Reading side-chain swaps in a nanobody against peptide deformylase

The target is bacterial peptide deformylase: MPEEKILKIETGAENPILRKKCENIRKITPGIKKLIREMVKISLKKGIGLAANQIGKSLRLFVVTLPIGKEYYINTFINPEIIKTAREQIIDKEGCLSLPNFTAGIKRFNDLTLKYLDENERDKNLEASGLLARVIQHEMDHLNGILICDKQI

The starting nanobody, numbered sequentially along its chain, is: ELQLVESGGGLVQAGGSLTVSCAASGFPLRYYAMGWSRQAPGKERELVAGIYSLNLTSYADTVKGRFTISRDNAKNTLYLQMNSLKPEDTAMYYCARFRLGMKPEPEVDYWGQGTQVTVSG

Folding the sequences together gives this model.
């Protein structure tokens, strides 16, 4: 159980857990909801987003915890799918909890539309731009076994 | 050339209202977190309001409920509506663009020149 093991971040560009394409979640069980709470805690402490495979769970699930002043935007994205992007892209620095001491310039779309389930199994669409769009694309890559070292400029 | 140009400052009586504006050029406002900071004489610069992704906002405790940050992406302009003004709100008000990136703590990468707000009475 991740909580029992003091949740460890999976690391390394050749770590097979990080390279495996994650599987859709069929049903949002109490176990999935517990996992989400654990992922939010880790992300609040260590980052601004976290994908489930970064803690050893090959599931299509990520969380975002963006600072908004002294508060946070916190959201959970289950079975996410980017359904639209704008043409404009921007290069900015990214790091990754799974690649310690690594940063790179990464080109991302400035706008996207994301389809996903929330933790209550409700279908959602989100139009994201700027930093939120960048974080979403970063976490989507994790779910497909893609790391920023693959995309560095 | 990237610029942030504030306007709308002036003298106002305690209890009054004022809107300051920040015209941005050289970049689209909508892709960046933006904010207003202020600096009173002899004090350090203080972030008073921020606007972020999804138009989520934050406010310093000292201005919460009285100040409103907003932006017009078509005009590429940031606003700060200040109500119920107090003499303690007297300061130079600066428009700020926060640096993009995956950092948990925002940094300002561009400042405007500021606009003076003076509250008397």
């Amino acid at each position: 159980m991740p909580e029992e093991k003091i949740l460890k971040i999976e690391t390394g560009a050749e770590n097979p857990i990080l390279r495996k394409k994650c599987e859709n979640i069929r049903k949002i069980t109490p176990g999935i909801k517990k996992l989400i709470r654990e992922m939010v805690k880790i992300s609040l402490k260590k980052g601004i987003g976290l994908a489930a495979n970064q803690i050893g769970k090959s599931l299509r699930l990520f969380v975002v915890t963006l600072p908004i002043g002294k508060e946070y935007y916190i959201n959970t994205f289950i079975n996410p799918e980017i359904i639209k992007t704008a043409r404009e892209q921007i290069i900015d620095k990214e790091g990754c909890l799974s690649l310690p001491n690594f940063t790179a310039g990464i080109k991302r779309f400035n706008d996207l539309t994301l389809k996903y389930l929330d933790e209550n199994e409700r279908d959602k669409n989100l139009e994201a731009s700027g930093l939120l769009a960048r974080v979403i694309q970063h976490e989507m890559d994790h779910l497909n076994g893609i790391l920023i070292c693959d995309k560095q400029i | 050339e990237l610029q942030l140009v504030e306007s709308g400052g002036g003298l106002v009586q305690a209890g009054g209202s004022l809107t300051v504006s920040c015209a941005a050029s050289g970049f689209p406002l909508r892709y960046y977190a933006m904010g207003w900071s202020r600096q009173a004489p002899g004090k350090e610069r203080e972030l008073v309001a921020g606007i972020y992704s999804l138009n989520l906002t934050s406010y310093a405790d000292t201005v919460k409920g009285r100040f409103t940050i907003s932006r017009d992406n078509a005009k590429n302009t940031l606003y700060l509506q200040m109500n119920s003004l107090k003499p303690e709100d007297t300061a130079m008000y600066y428009c700020a663009r926060f640096r993009l990136g995956m950092k948990p703590e925002p940094e300002v990468d561009y400042w405007g020149q500021g606009t003076q707000v003076t509250v008397s009475g």

All structures and binding changes described here are predictions of a computational model, not measurements.

The first design carries M102->N in the nanobody's CDR3 loop, and the result is a large predicted loss. The methionine has no settled partner in the starting complex, whereas the asparagine rests against target G95, and binder P28 picks up target I90. These added contacts do not explain the loss. The starting sequence remains the current lead.

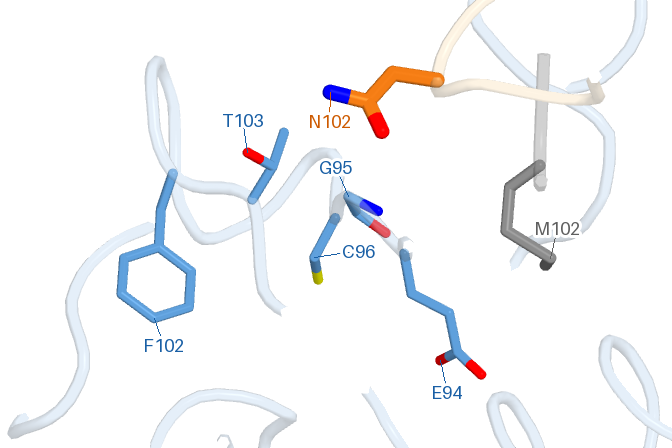
M102->N near target E94, G95 and T103, with the old binder laid onto the new pose (old side chain gray, new one orange, target residues blue). Throughout, dashed lines are the polar contacts of just the one model drawn; the description keeps to bonds found in a majority of the models.

Y31->G, in CDR1, is strongly disfavored by the calculation. The tyrosine lies against target N110, D111 and S129 and hydrogen-bonds to D111. Glycine only grazes the target stretch from S129 to L132, and the nanobody shifts, bringing its P28 to target I90 and its R30 into a salt bridge with target E88. Removing the whole side chain probably leaves the loop less supported and more flexible. The swap is dropped.

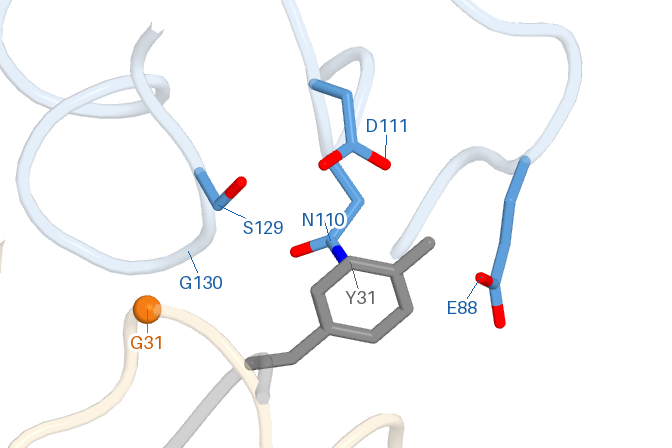
Y31->G beside target N110, D111, S129 and G130.

With K103->R in CDR3, the nanobody is predicted to bind better. The lysine holds no consistent contact, and the arginine only brushes target I48 and K93. Elsewhere, binder L100 gains target D92 while binder S53 loses its packing against target L132. Arginine keeps the positive charge but spreads it over a broader group, which may help seat the loop, though such faint contacts are thin evidence. This design becomes the current lead.

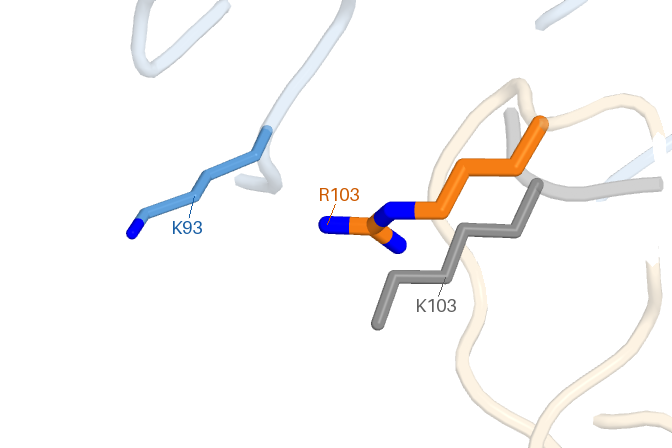
K103->R with target K93.

L100->D, also in CDR3, is expected to hurt. The leucine sits against target D92 and L131, but the aspartate finds no lasting partner, and the return of binder S53 to target L132 does not compensate. A likely reason is that a negative charge is poorly suited to a spot between an acidic side chain and a hydrophobic one. The current lead stands.

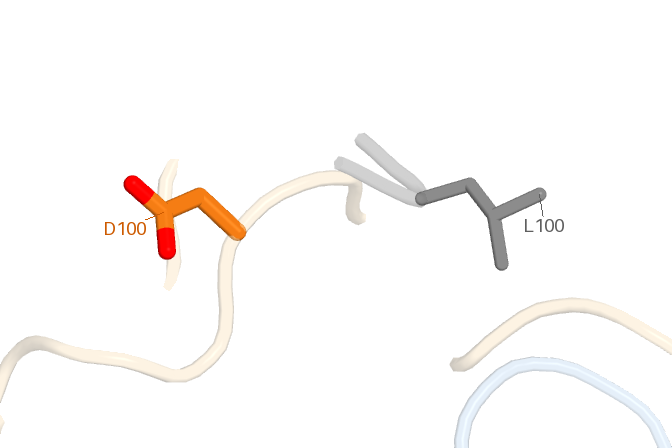
L100->D, with the old binder laid onto the new pose and no target residue near enough to draw.

In CDR2, L54->D is predicted to be very harmful. The leucine nestles among target Y73, L126 and L132, a hydrophobic patch formed by strand and helix residues. With aspartate, the nanobody cannot be placed reliably, so there are no new contacts to read. The old ones suggest the problem: burying a carboxylate here would strip away its water without offering an opposite charge. Leucine stays.

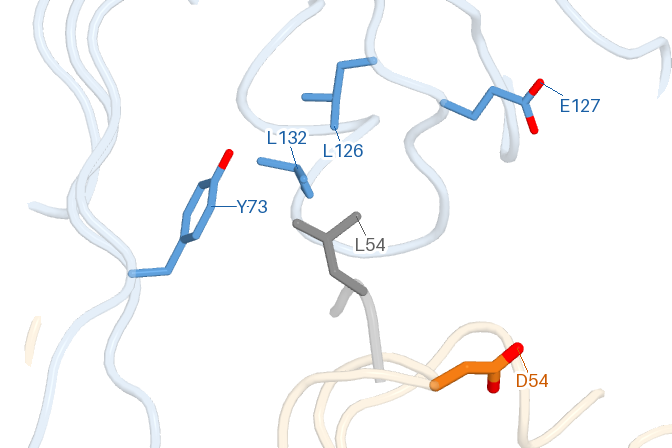
L54->D laid onto the earlier design's pose, among target Y73, L126, E127 and L132.

The next design pairs swaps in CDR1 and CDR3, Y31->V/L100->Y, for a predicted gain. In the current lead, Y31 hydrogen-bonds to target E88 and D111. Valine gives up those bonds and the contact with target S129, but still covers target N110 and G130. At binder position 100, tyrosine keeps target L131, leaves D92 and reaches I48 and P67.

Other binder residues adjust as well: P28 meets target I90, P104 meets target K46, and G101 forms a backbone-to-backbone hydrogen bond with target G95, while M102 leaves target R134. The benefit may come from this wider reseating of the loops, and neither swap can be credited alone. Both are carried forward in the current lead.

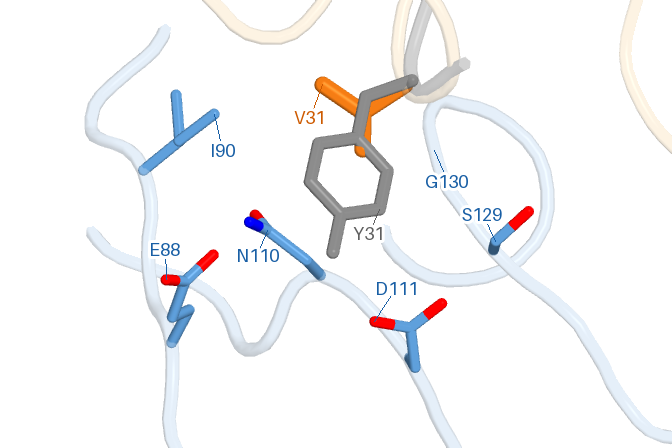
Y31->V with target E88, N110, D111 and G130.

The calculation heavily disfavors R30->K/Y32->L in CDR1. Lysine preserves the arginine's salt bridge to target D111, but leucine gives up the tyrosine's hold on target I90 and only skims D92. Binder P28 also loses target I90, and V31 loses target G130, although Y100 adds a hydrogen bond to the backbone of target P67. Looser CDR1 packing is a plausible cause, but the effects of the two swaps cannot be separated. Neither is kept.

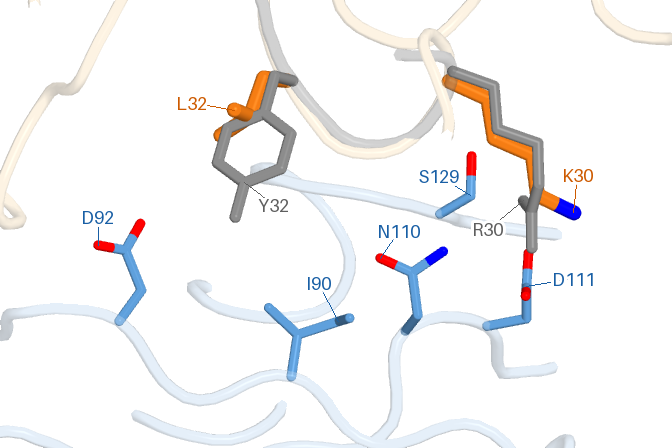
R30->K/Y32->L near target I90, D92 and D111.

M102->Y is predicted to bind worse. In the current lead, the methionine is well engaged, lying among target I48, E94 and G95 and the helix residues V135 and H138. Tyrosine reaches only target G95 and T103. Binder G101 loses its bond to target G95 and S58 leaves target I68, while Y100 gains a bond to the backbone of target P67. A flexible nonpolar chain seems to fit this recess better than a rigid ring, and methionine is retained.

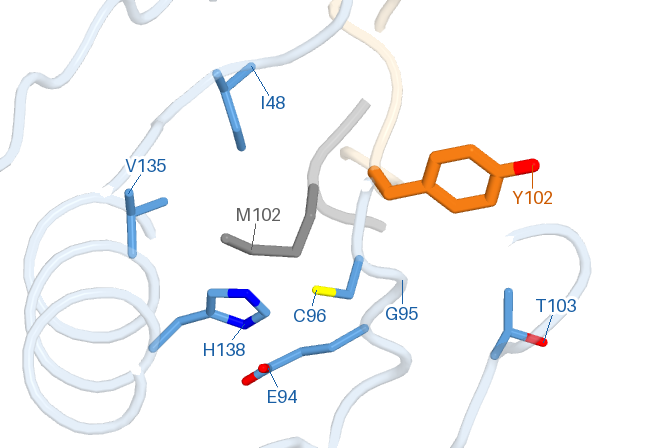
M102->Y among target I48, G95, T103, V135 and H138.

Further along CDR3, P104->Q brings a predicted loss. Glutamine keeps the proline's contacts with target K46 and G47 and adds hydrogen bonds to the target backbone at S43, L44, K45 and G47. Binder S53 and Y100 also gain interactions with target L132 and P67, respectively. The contacts alone do not account for the outcome. Proline may usefully stiffen the loop, and new hydrogen bonds often just replace bonds to water. The current lead is unchanged.

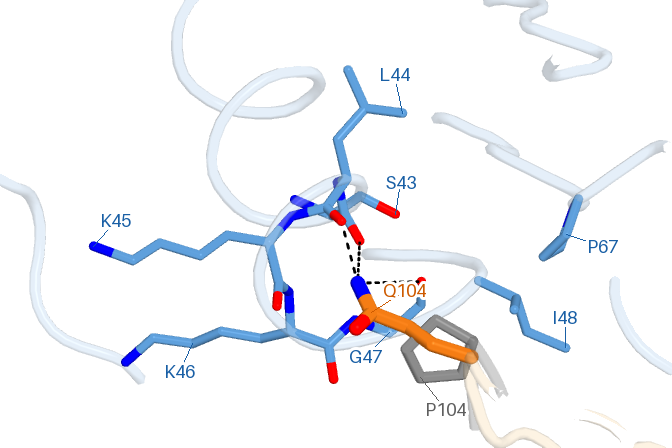
P104->Q beside target S43 through I48 and P67.

Y100->G is predicted to be harmless, though no improvement. The ring's contacts with target I48, P67 and L131 disappear, leaving a faint touch on D92. Binder P104 leaves target K46 and G47, and G101 loses its bond to target G95. In exchange, the backbones of binder G101 and M102 bond to target D92 and K93, respectively, and L54 gains target L126. Glycine apparently lets the loop find a comparable arrangement. The current lead keeps tyrosine.

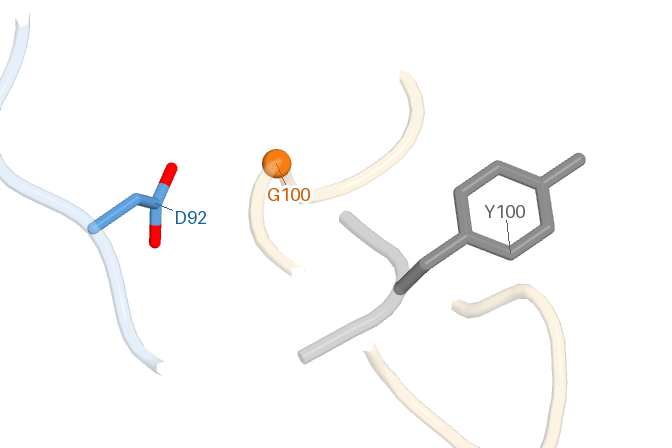
Y100->G near target D92, with the old binder laid onto the new pose.

S53->F/R99->T, spanning CDR2 and CDR3, is disfavored. Serine's hydrogen bond to the backbone of target L132 gives way to phenylalanine packing against target L66, I68, Y73 and L132. The arginine forms a salt bridge with target D92 and leans on K93, whereas threonine hardly reaches D92. The added hydrophobic contact may not repay the lost polar interactions, but either swap could be responsible. Both are set aside.

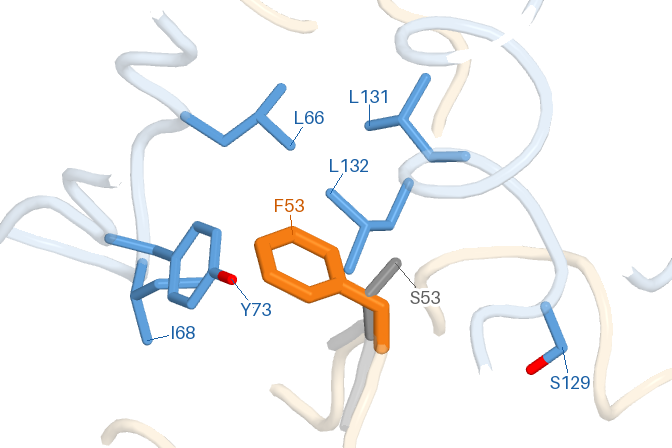
S53->F among target L66, I68, Y73 and L132.

Back in CDR1, A33->V is expected to help. Alanine makes no stable contact, while valine reaches L131 on a target helix, with no other contacts gained or lost. The slightly larger nonpolar side chain probably fills a gap without disturbing its neighbors. This design takes over as the current lead.

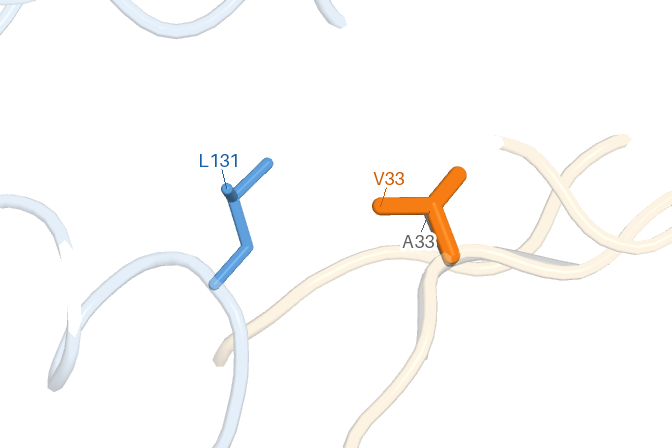
A33->V with target L131.

G101->N leaves predicted binding about where it is. Asparagine makes the same backbone hydrogen bond to target G95 as glycine, and binder M102 adds a contact with that residue. Because the bond uses main-chain atoms, it can evidently survive this change of side chain. The swap is not adopted.

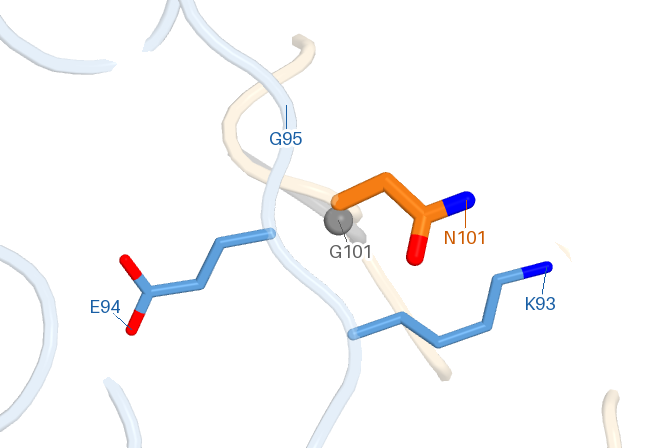
G101->N beside target K93, E94 and G95.

The calculation is largely indifferent to R99->Y. In the current lead, the arginine lies against target K93, putting two positive charges close together. Tyrosine keeps the contact without the repulsion, and binder Y100 and M102 gain target I48 and G95, respectively. Why these changes yield no net benefit is unclear from the contacts. Arginine remains.

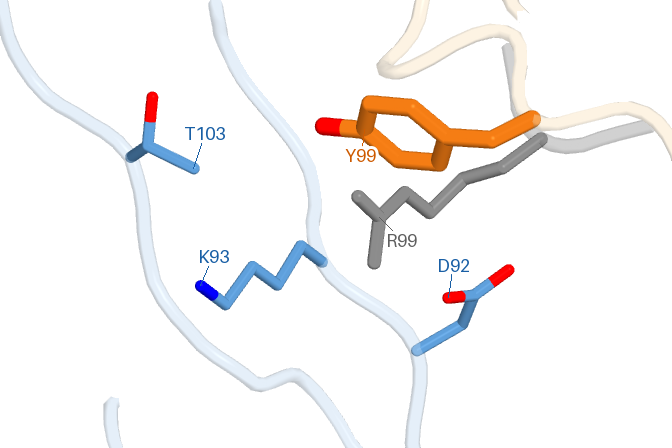
R99->Y near target D92, K93 and T103.

A large predicted loss follows from M102->S/R103->F. Serine keeps none of the methionine's contacts with target I48, E94, V135 and H138, while phenylalanine settles on I48, which the arginine only brushes. Binder Y100 moves from target P67 to D92 and R134, G101 loses its bond to target G95, and P28 leaves target I90, though L54 gains target L126. The emptied recess is a reasonable suspect, given the other swaps at position 102, but the phenylalanine may contribute. The current lead holds.

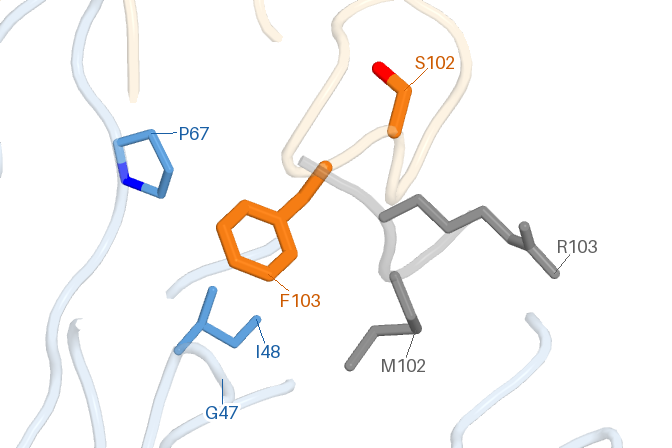
M102->S/R103->F near target G47, I48 and P67, with the old binder laid onto the new pose.

S53->L/R99->I is predicted to be harmful. Leucine trades the serine's hydrogen bond for contact with target L66, I68, Y73 and L132, as phenylalanine does. Isoleucine only grazes target D92 and K93, and with the arginine no longer against it, K93 forms a salt bridge with binder E107. Since R99->Y is tolerated, suspicion falls on bulk at position 53, yet a short branched residue at 99 could also be the cause. Neither swap is kept.

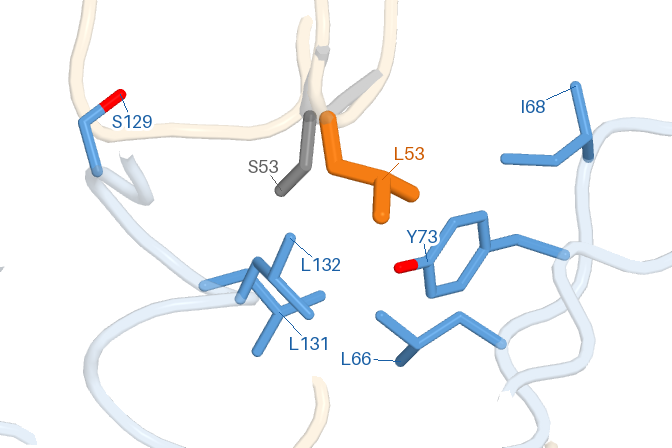
S53->L among target L66, I68, Y73 and L132.

The best design overall carries Y31->V/A33->V/L100->Y/K103->R. Its interface is modelled with confidence, and it is predicted to bind far better than the start. Its sequence is: ELQLVESGGGLVQAGGSLTVSCAASGFPLRVYVMGWSRQAPGKERELVAGIYSLNLTSYADTVKGRFTISRDNAKNTLYLQMNSLKPEDTAMYYCARFRYGMRPEPEVDYWGQGTQVTVSG

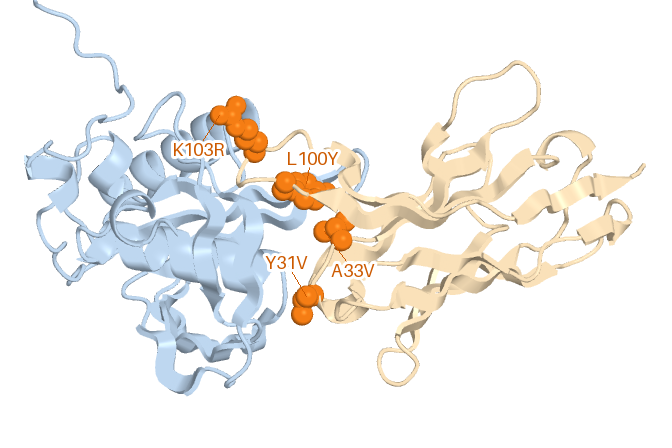
The whole final complex, with the target pale blue, the binder pale orange and the side chains that differ from the start as orange spheres.

Against this target, the predictions favor nonpolar side chains over its hydrophobic surface: binder V33 on target L131, L54 on target Y73 and L132, and Y52 and L56 around target I68. In CDR1, they favor keeping the binder's R30 and Y32 together, facing target D111 and I90, and a side chain at 31 that covers target N110, for which valine serves when paired with Y100. In CDR3, they prefer flexible methionine at 102 against target V135 and H138, arginine over lysine at 103, proline over glutamine at 104, and a backbone able to bond with the target between D92 and G95. Binder positions 99 to 101 allow some variety.

The predictions argue against aspartate at binder position 54 or 100, glycine at 31, and a small polar residue or tyrosine at 102. They also disfavor replacing the hydrogen-bonding S53 with a bulky residue while shortening R99, even though that adds hydrophobic contact.